Interviewer: The target is a bacterial UPF0175 family protein: MKTEKITFNVPEDVLASLKVGVKGLELDMRRFLALQYFKKKRLSMGKAAKLAGMNRFDFMDFLVSEGVVLFDYDESAVGEELEGVKRLGELIS

The starting antibody Fv, numbered sequentially along each chain, is: VH: QVQLVQSGAEVKKPGSSVKVSCKASGYEFEAYSISWVRQAPGQGLEYLGIILPNNGYTNYNEKFKGRVTITADKSTSTAYMELSSLRSEDTAVYYCARSNTYGGRINFNFNVWGQGTMVTVSS VL: DVVMTQSPLSLPVTLGQPASISCRSSQSLVRSNGITELYWFQQRPGQSPRRLIYKGSTLTSGVPDRFSGSGSGTDFTLKISRVEAEDVGVYYCMQGIQSPPTFGQGTKLEIK

Predicted structure:
Amino acid sequence: MKTEKITFNVPEDVLASLKVGVKGLELDMRRFLALQYFKKKRLSMGKAAKLAGMNRFDFMDFLVSEGVVLFDYDESAVGEELEGVKRLGELIS
Amino acid sequence: QVQLVQSGAEVKKPGSSVKVSCKASGYEFEAYSISWVRQAPGQGLEYLGIILPNNGYTNYNEKFKGRVTITADKSTSTAYMELSSLRSEDTAVYYCARSNTYGGRINFNFNVWGQGTMVTVSS
Amino acid sequence: DVVMTQSPLSLPVTLGQPASISCRSSQSLVRSNGITELYWFQQRPGQSPRRLIYKGSTLTSGVPDRFSGSGSGTDFTLKISRVEAEDVGVYYCMQGIQSPPTFGQGTKLEIK
């Protein structure tokens, strides 16, 4: 699988305030950016989960844990994981 | 896929210590917390404590008064729980369980559980 | 600590009939952001616990839709619309709003 690397610097005082370390910040950034791209319909559930470094079910769990109501979820992108999507849709409906 | 696999059953004498391992696979170990929960025979569930492997933060249930120590080894994706000064009432199945974490916040959603480790304390 | 009280503690049910388990907390489980920190776990005989429901009413992936969670604030209910043989086990509610997380006493569901 082809990948690209993103590198940038984080001010030490910002990193210290977060108390998650460099790796913890990387993980947070991946998950919350994926959440935003999914909510803004820039990425499908599957691609947002991939960006977050999560399987699809763990990513759905994360979204619900963050208060994302899957009511706005694009049904056309849902067919890849029918079982999981049906459950979330049933909870919303 | 996502798994938590625990070490085998232990038989211990009162006053000794036990250390149970919980090996994680199938996910980014540092992205989730590991909690420890026990269940005495025929009884309910009781929380022991939690570790956030990304920074080593721990929090313990005060009921154990410093007898519990939880650690993690990021290089092996393994969490450990050590319970010291064992008593007969510590006889229980000990579970590890995973919860998501972000921004250093503790969550207790326990979305994956280990298979459990029976610890028997008897003289 | 937040006290979690389940009822009933023993629940015999006829196959195919509905079942209902109540859980009450000693304080609100709703965060300031509106998220409810109430969870339901199922423990089949000889197995580790399995999360059925999180955030009050959201069904965990892979859990049959005959399970549902409802309630608000301090009063919560787990329902099984049609009990099947595989549903035998102990059901626990748990609060995750503050440390330590605490569990209800458990409800043992049995057939007949």
């Amino acid at each position: 699988m082809k990948t690209e690397k993103i590198t940038f610097n984080v001010p030490e005082d910002v990193l210290a305030s977060l108390k998650v370390g460099v790796k913890g910040l990387e993980l947070d950034m991946r998950r919350f950016l994926a959440l935003q791209y999914f909510k803004k319909k820039r990425l499908s559930m599957g691609k947002a989960a991939k960006l977050a470094g999560m399987n699809r079910f763990d990513f759905m769990d994360f979204l619900v844990s963050e208060g994302v109501v899957l009511f706005d979820y694009d049904e056309s992108a849902v067919g890849e994981e029918l079982e999981g999507v049906k459950r979330l849709g049933e909870l919303i409906s | 896929q996502v798994q938590l696999v625990q070490s085998g059953a232990e038989v211990k004498k009162p006053g000794s210590s036990v250390k149970v391992s919980c090996k994680a696979s199938g996910y980014e170990f540092e992205a989730y917390s590991i909690s420890w929960v026990r269940q005495a025979p025929g009884q309910g569930l009781e929380y022991l404590g939690i570790i956030l492997p990304n920074n080593g933060y721990t929090n313990y249930n005060e009921k154990f008064k410093g007898r519990v120590t939880i650690t993690a080894d990021k290089s092996t994706s393994t969490a450990y729980m050590e319970l010291s000064s064992l008593r007969s009432e510590d006889t229980a199945v000990y579970y590890c369980a995973r919860s998501n974490t972000y921004g250093g916040r503790i969550n207790f959603n326990f979305n994956v559980w280990g298979q459990g480790t029976m610890v028997t304390v008897s003289s | 600590d937040v006290v979690m009280t389940q009822s009933p503690l023993s629940l015999p049910v006829t196959l195919g009939q509905p079942a209902s388990i109540s859980c009450r907390s000693s304080q609100s489980l709703v965060r300031s952001n509106g998220i409810t920190e109430l969870y339901w776990f199922q423990q089949r005989p000889g197995q580790s616990p399995r999360r059925l429901i999180y955030k009050g009413s959201t069904l965990t992936s892979g859990v049959p839709d005959r399970f549902s969670g409802s309630g608000s604030g301090t009063d919560f209910t787990l329902k099984i619309s049609r009990v099947e043989a595989e549903d035998v086990g102990v059901y626990y509610c748990m609060q995750g709003i503050q440390s330590p997380p605490t569990f209800g006493q458990g409800t043992k569901l049995e057939i007949k």

Designer: All structures and binding effects here are computed estimates, with no experimental test behind them.

Interviewer: Is this binder improved by heavy Glu30 to Asp?

Designer: It appears not; predicted binding worsens. The swap shortens a CDR-H1 side chain while keeping its charge, but neither version has a reliable pose to explain the loss.

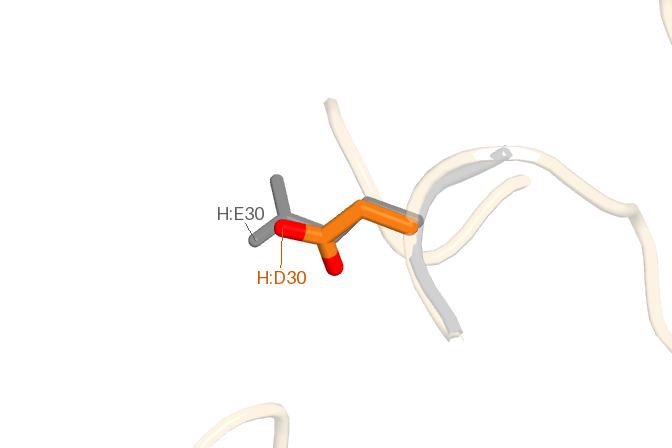
Heavy Glu30 (gray) to Asp (orange), with the old binder laid onto the new pose; target residues, blue in these close-ups, are too distant to appear. Throughout, dashed lines are the polar contacts of just the one model drawn; the description keeps to bonds found in a majority of the models.

Interviewer: Does heavy Arg98 to His make the association less stable?

Designer: Yes, it is predicted to. CDR-H3 gives up a long, positive side chain for a shorter, mostly neutral one. Charge or reach may matter, though both poses are uncertain.

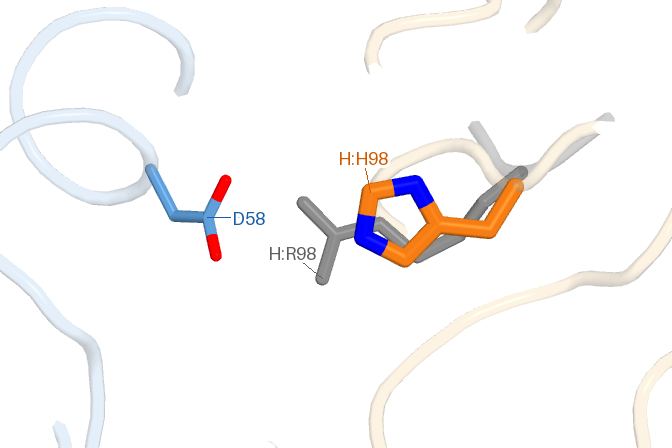
Heavy Arg98 to His, with target Asp58.

Interviewer: True or false: heavy Asn55 to Asp would favor binding.

Designer: False; predicted binding is about the same. This adds a negative charge to CDR-H2 with little change in shape, and there are no dependable contacts to compare.

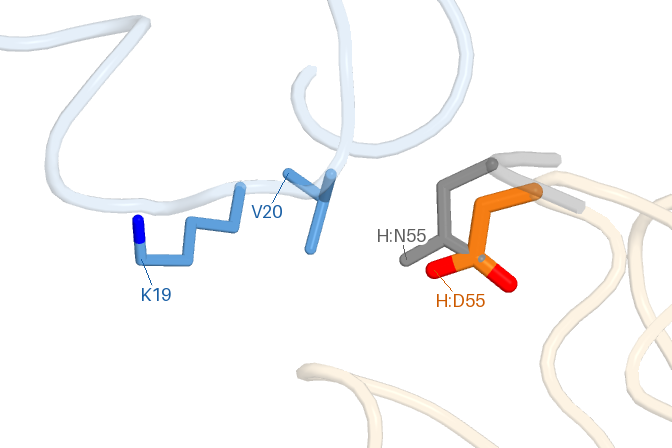
Heavy Asn55 to Asp, with target Lys19 and Val20.

Interviewer: Is the binder improved by heavy Ala31 to Val?

Designer: Apparently not; modeled binding worsens. Valine adds branched bulk to CDR-H1, but without a settled pose I cannot say what it meets.

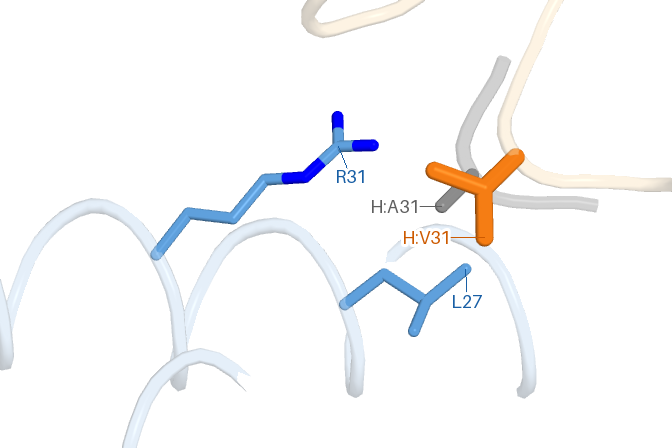
Heavy Ala31 to Val, with target Leu27 and Arg31.

Interviewer: Does light Ser57 to Val destabilize the association?

Designer: No, computed stability is about the same. The serine's placement is uncertain, and the valine makes no lasting contact with the target, which may be why this CDR-L2 swap matters little.

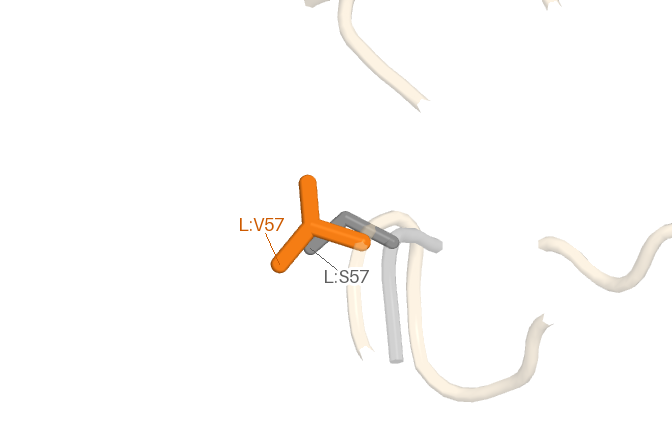
Light Ser57 to Val, with no target residue near enough to draw.

Interviewer: True or false: heavy Ala31 to Gly would favor binding.

Designer: False; it is predicted to disfavor binding. Glycine removes a methyl group and frees the backbone, but neither version docks convincingly, so the cause is unclear.

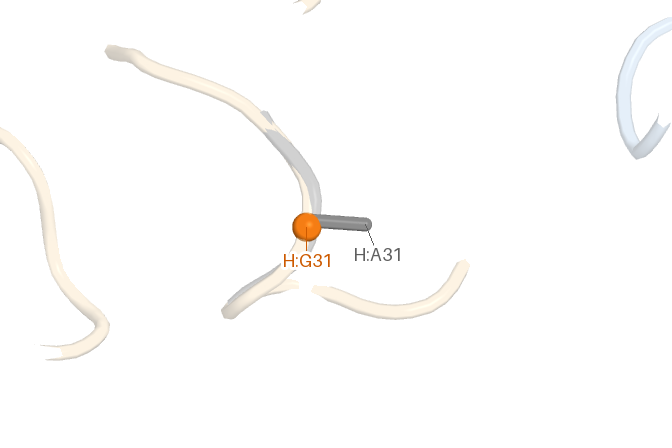
Heavy Ala31 to Gly, with the old binder laid onto the new pose and no target residue in range.

Interviewer: Does heavy Asn54 to Leu improve the binder?

Designer: It appears not; predicted binding weakens. A polar amide in CDR-H2 becomes a hydrophobic group that cannot hydrogen bond. The poses are too uncertain to identify a lost partner.

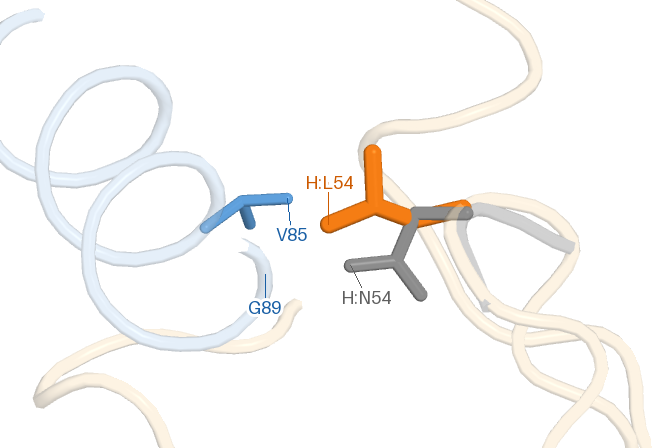
Heavy Asn54 to Leu, with target Val85 and Gly89 and the old binder laid onto the new pose.

Interviewer: Does heavy Glu28 to Tyr make the complex less stable?

Designer: Yes, in the prediction. This mutant trades a negative charge in CDR-H1 for an aromatic ring. The charge may be useful, although neither model places it reliably.

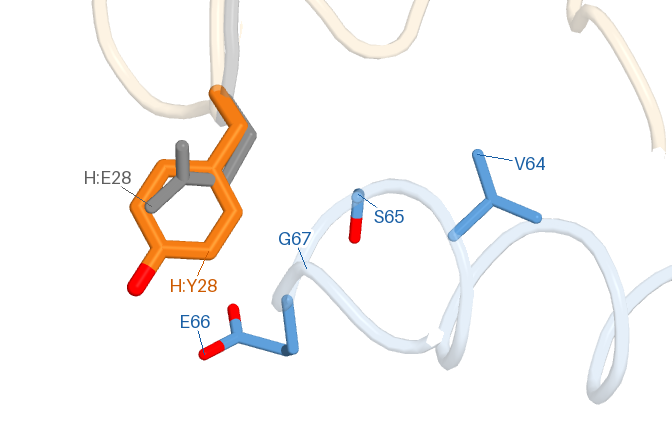
Heavy Glu28 to Tyr, with target Val64, Ser65, Glu66 and Gly67 and the old binder laid onto the new pose.

Interviewer: True or false: heavy Tyr102 to Arg would favor binding.

Designer: False; computed binding worsens. A CDR-H3 ring becomes a flexible, positive side chain, with no trustworthy contacts before or after. The starting design remains the parent sequence, against which each mutant is judged.

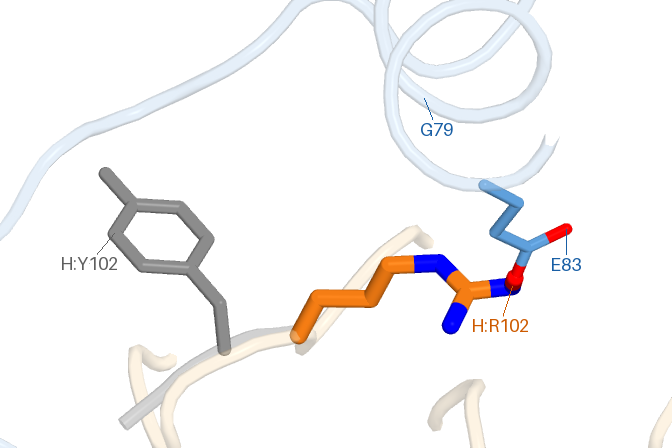
Heavy Tyr102 to Arg, with target Gly79 and Glu83 and the old binder laid onto the new pose.

Interviewer: Is the binder improved by heavy Gly103 to Phe?

Designer: It appears so; predicted binding improves. The previously uncertain pose becomes well defined. In CDR-H3, heavy Phe103 rests against target Asp28 and Phe32, and makes a backbone hydrogen bond to that aspartate. The ring plausibly anchors the loop on this helical surface, where glycine has no side chain to offer. This mutant becomes the parent sequence.

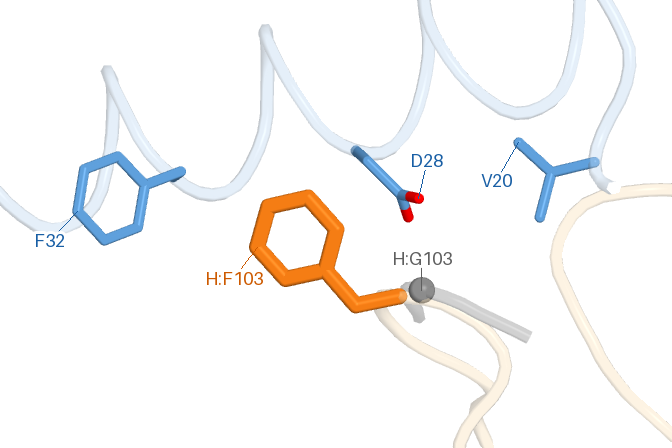
Heavy Gly103 to Phe, with target Val20, Asp28 and Phe32.

Interviewer: Does heavy Phe103 to Tyr make the association less stable?

Designer: Yes, modeled stability falls. The pose turns uncertain, so the contacts with target Asp28 and Phe32 can no longer be assigned. Tyrosine adds only a hydroxyl, suggesting that the site lacks room or a partner for a polar tip. Phenylalanine stays.

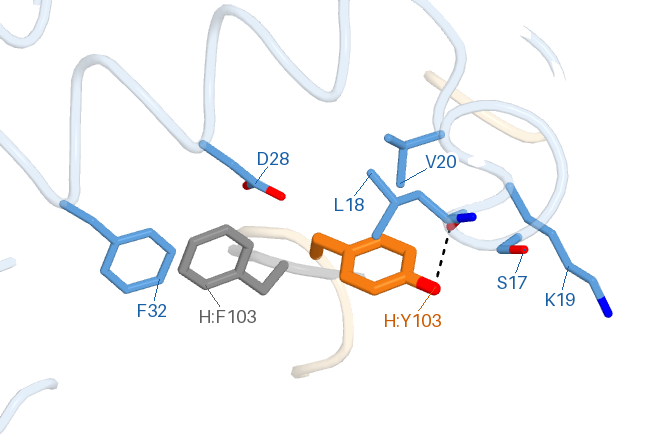
Heavy Phe103 to Tyr, with target residues including Val20, Asp28 and Phe32.

Interviewer: True or false: with heavy Phe103 in place, heavy Ala31 to Gly would favor binding.

Designer: True, by prediction. Alanine touches target Leu27 and makes a backbone hydrogen bond to target Arg31; glycine keeps only the bond. Meanwhile, heavy Glu28 settles against target Leu27 and heavy Asn100 gains a hydrogen bond to target Ser65, while heavy Asn54 loses one to the backbone of target Val20.

Removing the methyl may let the loops seat differently. The same swap fares worse in the starting design, so its value seems to depend on heavy Phe103. Glycine joins the parent sequence.

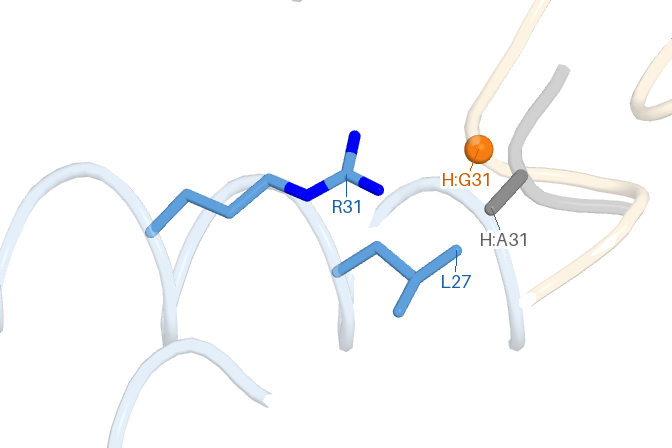
Heavy Ala31 to Gly, with target Leu27 and Arg31.

Interviewer: Is the binder improved by heavy Glu28 to Phe?

Designer: It appears not; predicted binding worsens. Glutamate forms a salt bridge with target Lys23 and lies against target Leu27. Phenylalanine touches both but cannot pair with the charge. Heavy Phe103 also loses contact with target Phe32, though heavy Asn109 gains a hydrogen bond to target Ser65. Given the tyrosine result too, I infer that charge serves this position better than a ring.

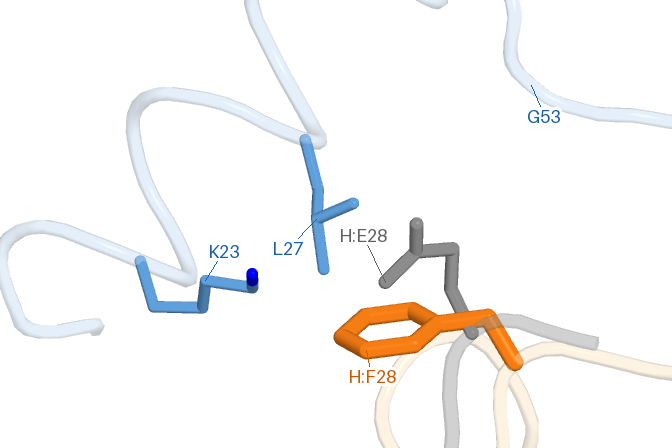
Heavy Glu28 to Phe, with target Lys23, Leu27 and Gly53.

Interviewer: Does heavy Tyr102 to Phe destabilize the association?

Designer: No, it is predicted to become far more stable. Tyrosine contacts target Phe32 and Phe62; phenylalanine keeps both and also meets target Arg31 and Glu66. The hydrogen bond to target Ser65 passes from heavy Asn100 to heavy Asn109. Burying an unpaired hydroxyl is costly, so a plain ring may nestle more easily into this aromatic patch. The swap is carried forward.

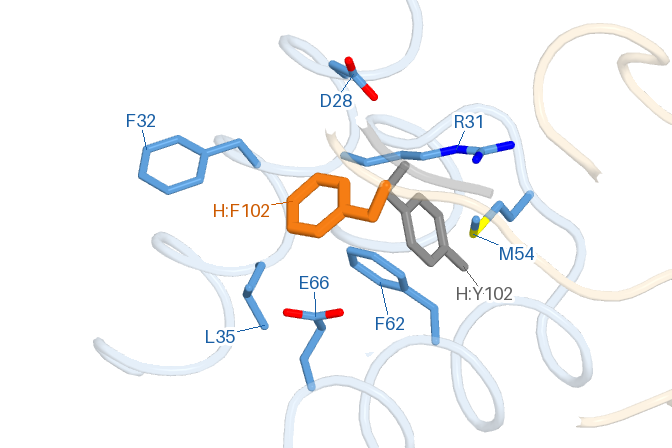
Heavy Tyr102 to Phe, with target residues including Arg31, Phe32, Phe62 and Glu66.

Interviewer: True or false: heavy Tyr32 to Thr would favor binding.

Designer: False; it is expected to disfavor binding. Tyrosine hydrogen bonds to target Asp58, whereas threonine, probably too short, finds no stable partner on the target. Light Tyr54 also loses its hydrogen bond to target Asp61, and new packing by heavy Asn111 on that residue apparently does not compensate.

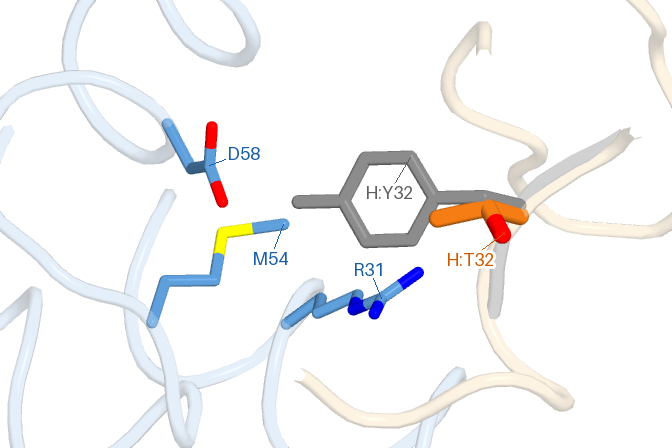
Heavy Tyr32 to Thr, with target Arg31, Met54 and Asp58.

Interviewer: Does light Ser61 to Tyr improve the binder?

Designer: It appears not; predicted binding hardly changes. Serine already touches target Phe57, and tyrosine extends that contact to target Met60. The extra packing brings no evident gain, so the parent sequence keeps serine.

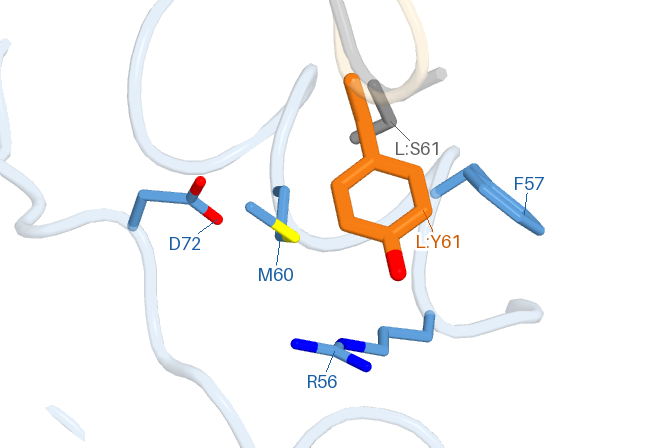
Light Ser61 to Tyr, with target Arg56, Phe57, Met60 and Asp72.

Interviewer: Does heavy Gly31 to Tyr make the complex less stable?

Designer: Yes, far less stable in the prediction. Tyrosine keeps the backbone hydrogen bond to target Arg31 and adds packing against that residue and target Leu27. However, target Lys23 loses both its salt bridge with heavy Glu28 and its contact with heavy Glu30. Heavy Asn55 also loses its hydrogen bond to the backbone of target Lys19. The ring seems to wedge its neighbors away from the target, and glycine stays.

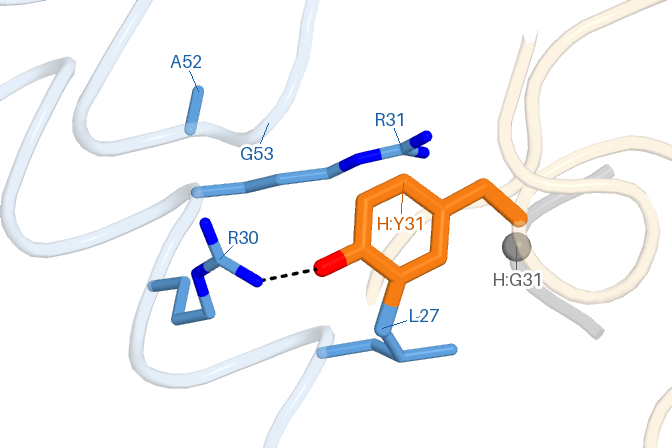
Heavy Gly31 to Tyr, with target residues including Leu27, Arg30 and Arg31.

Interviewer: True or false: heavy Phe102 to Lys would favor binding.

Designer: False; predicted binding is far worse. The ring that lies against target Arg31, Phe32, Phe62 and Glu66 is gone, and no reliable pose remains. Lysine could in principle pair with the glutamate, but this result and the arginine mutant suggest that the site prefers a nonpolar ring to a positive charge.

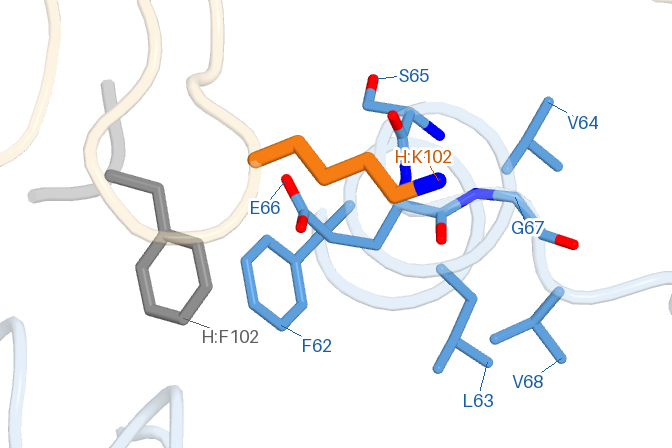
Heavy Phe102 to Lys, laid onto the earlier design's pose, with target residues Phe62 through Val68.

Interviewer: Which design ranks best overall?

Designer: The one combining heavy Ala31 to Gly, Tyr102 to Phe and Gly103 to Phe. It has a confidently modeled interface and is predicted to bind far better than the start.

Its sequence is: VH: QVQLVQSGAEVKKPGSSVKVSCKASGYEFEGYSISWVRQAPGQGLEYLGIILPNNGYTNYNEKFKGRVTITADKSTSTAYMELSSLRSEDTAVYYCARSNTFFGRINFNFNVWGQGTMVTVSS VL: DVVMTQSPLSLPVTLGQPASISCRSSQSLVRSNGITELYWFQQRPGQSPRRLIYKGSTLTSGVPDRFSGSGSGTDFTLKISRVEAEDVGVYYCMQGIQSPPTFGQGTKLEIK

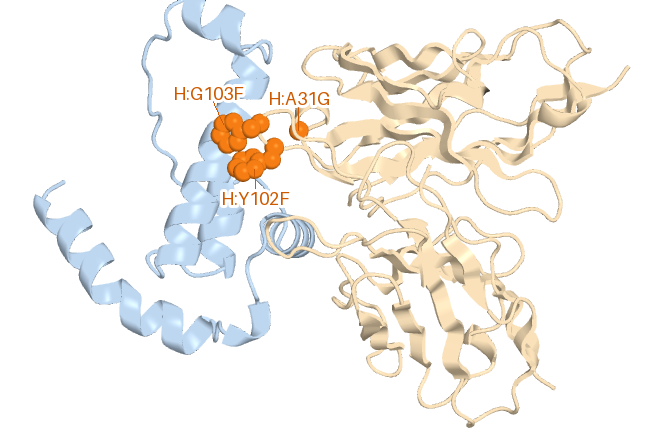
The whole final complex, with the target pale blue, the binder pale orange and the positions changed from the start as orange spheres.

Interviewer: What does this target want from a binder?

Designer: The predictions favor plain aromatic rings at heavy 102 and 103, together covering the helical patch around target Phe32 and Phe62. With heavy Phe103 present, they favor glycine at heavy 31, where the backbone bonds to target Arg31.

Around that core they favor matched polar partners: an acid at heavy 28 for target Lys23, and the long side chains of heavy Tyr32 and Arg98 for a hydrogen bond and a salt bridge to target Asp58. The final model also pairs heavy Arg105 with target Glu66, and light Arg51 and Tyr54 with target Asp61, though no swap tests those positions.

They disfavor hydroxyls on the two central rings, positive charge at heavy 102, bulk at heavy 31, aromatics at heavy 28 and the shorter side chains tried at heavy 30, 32 and 98. Enlarging light 57 or 61 offers little, and added packing is predicted to be a poor trade when it costs the surrounding salt bridges and hydrogen bonds.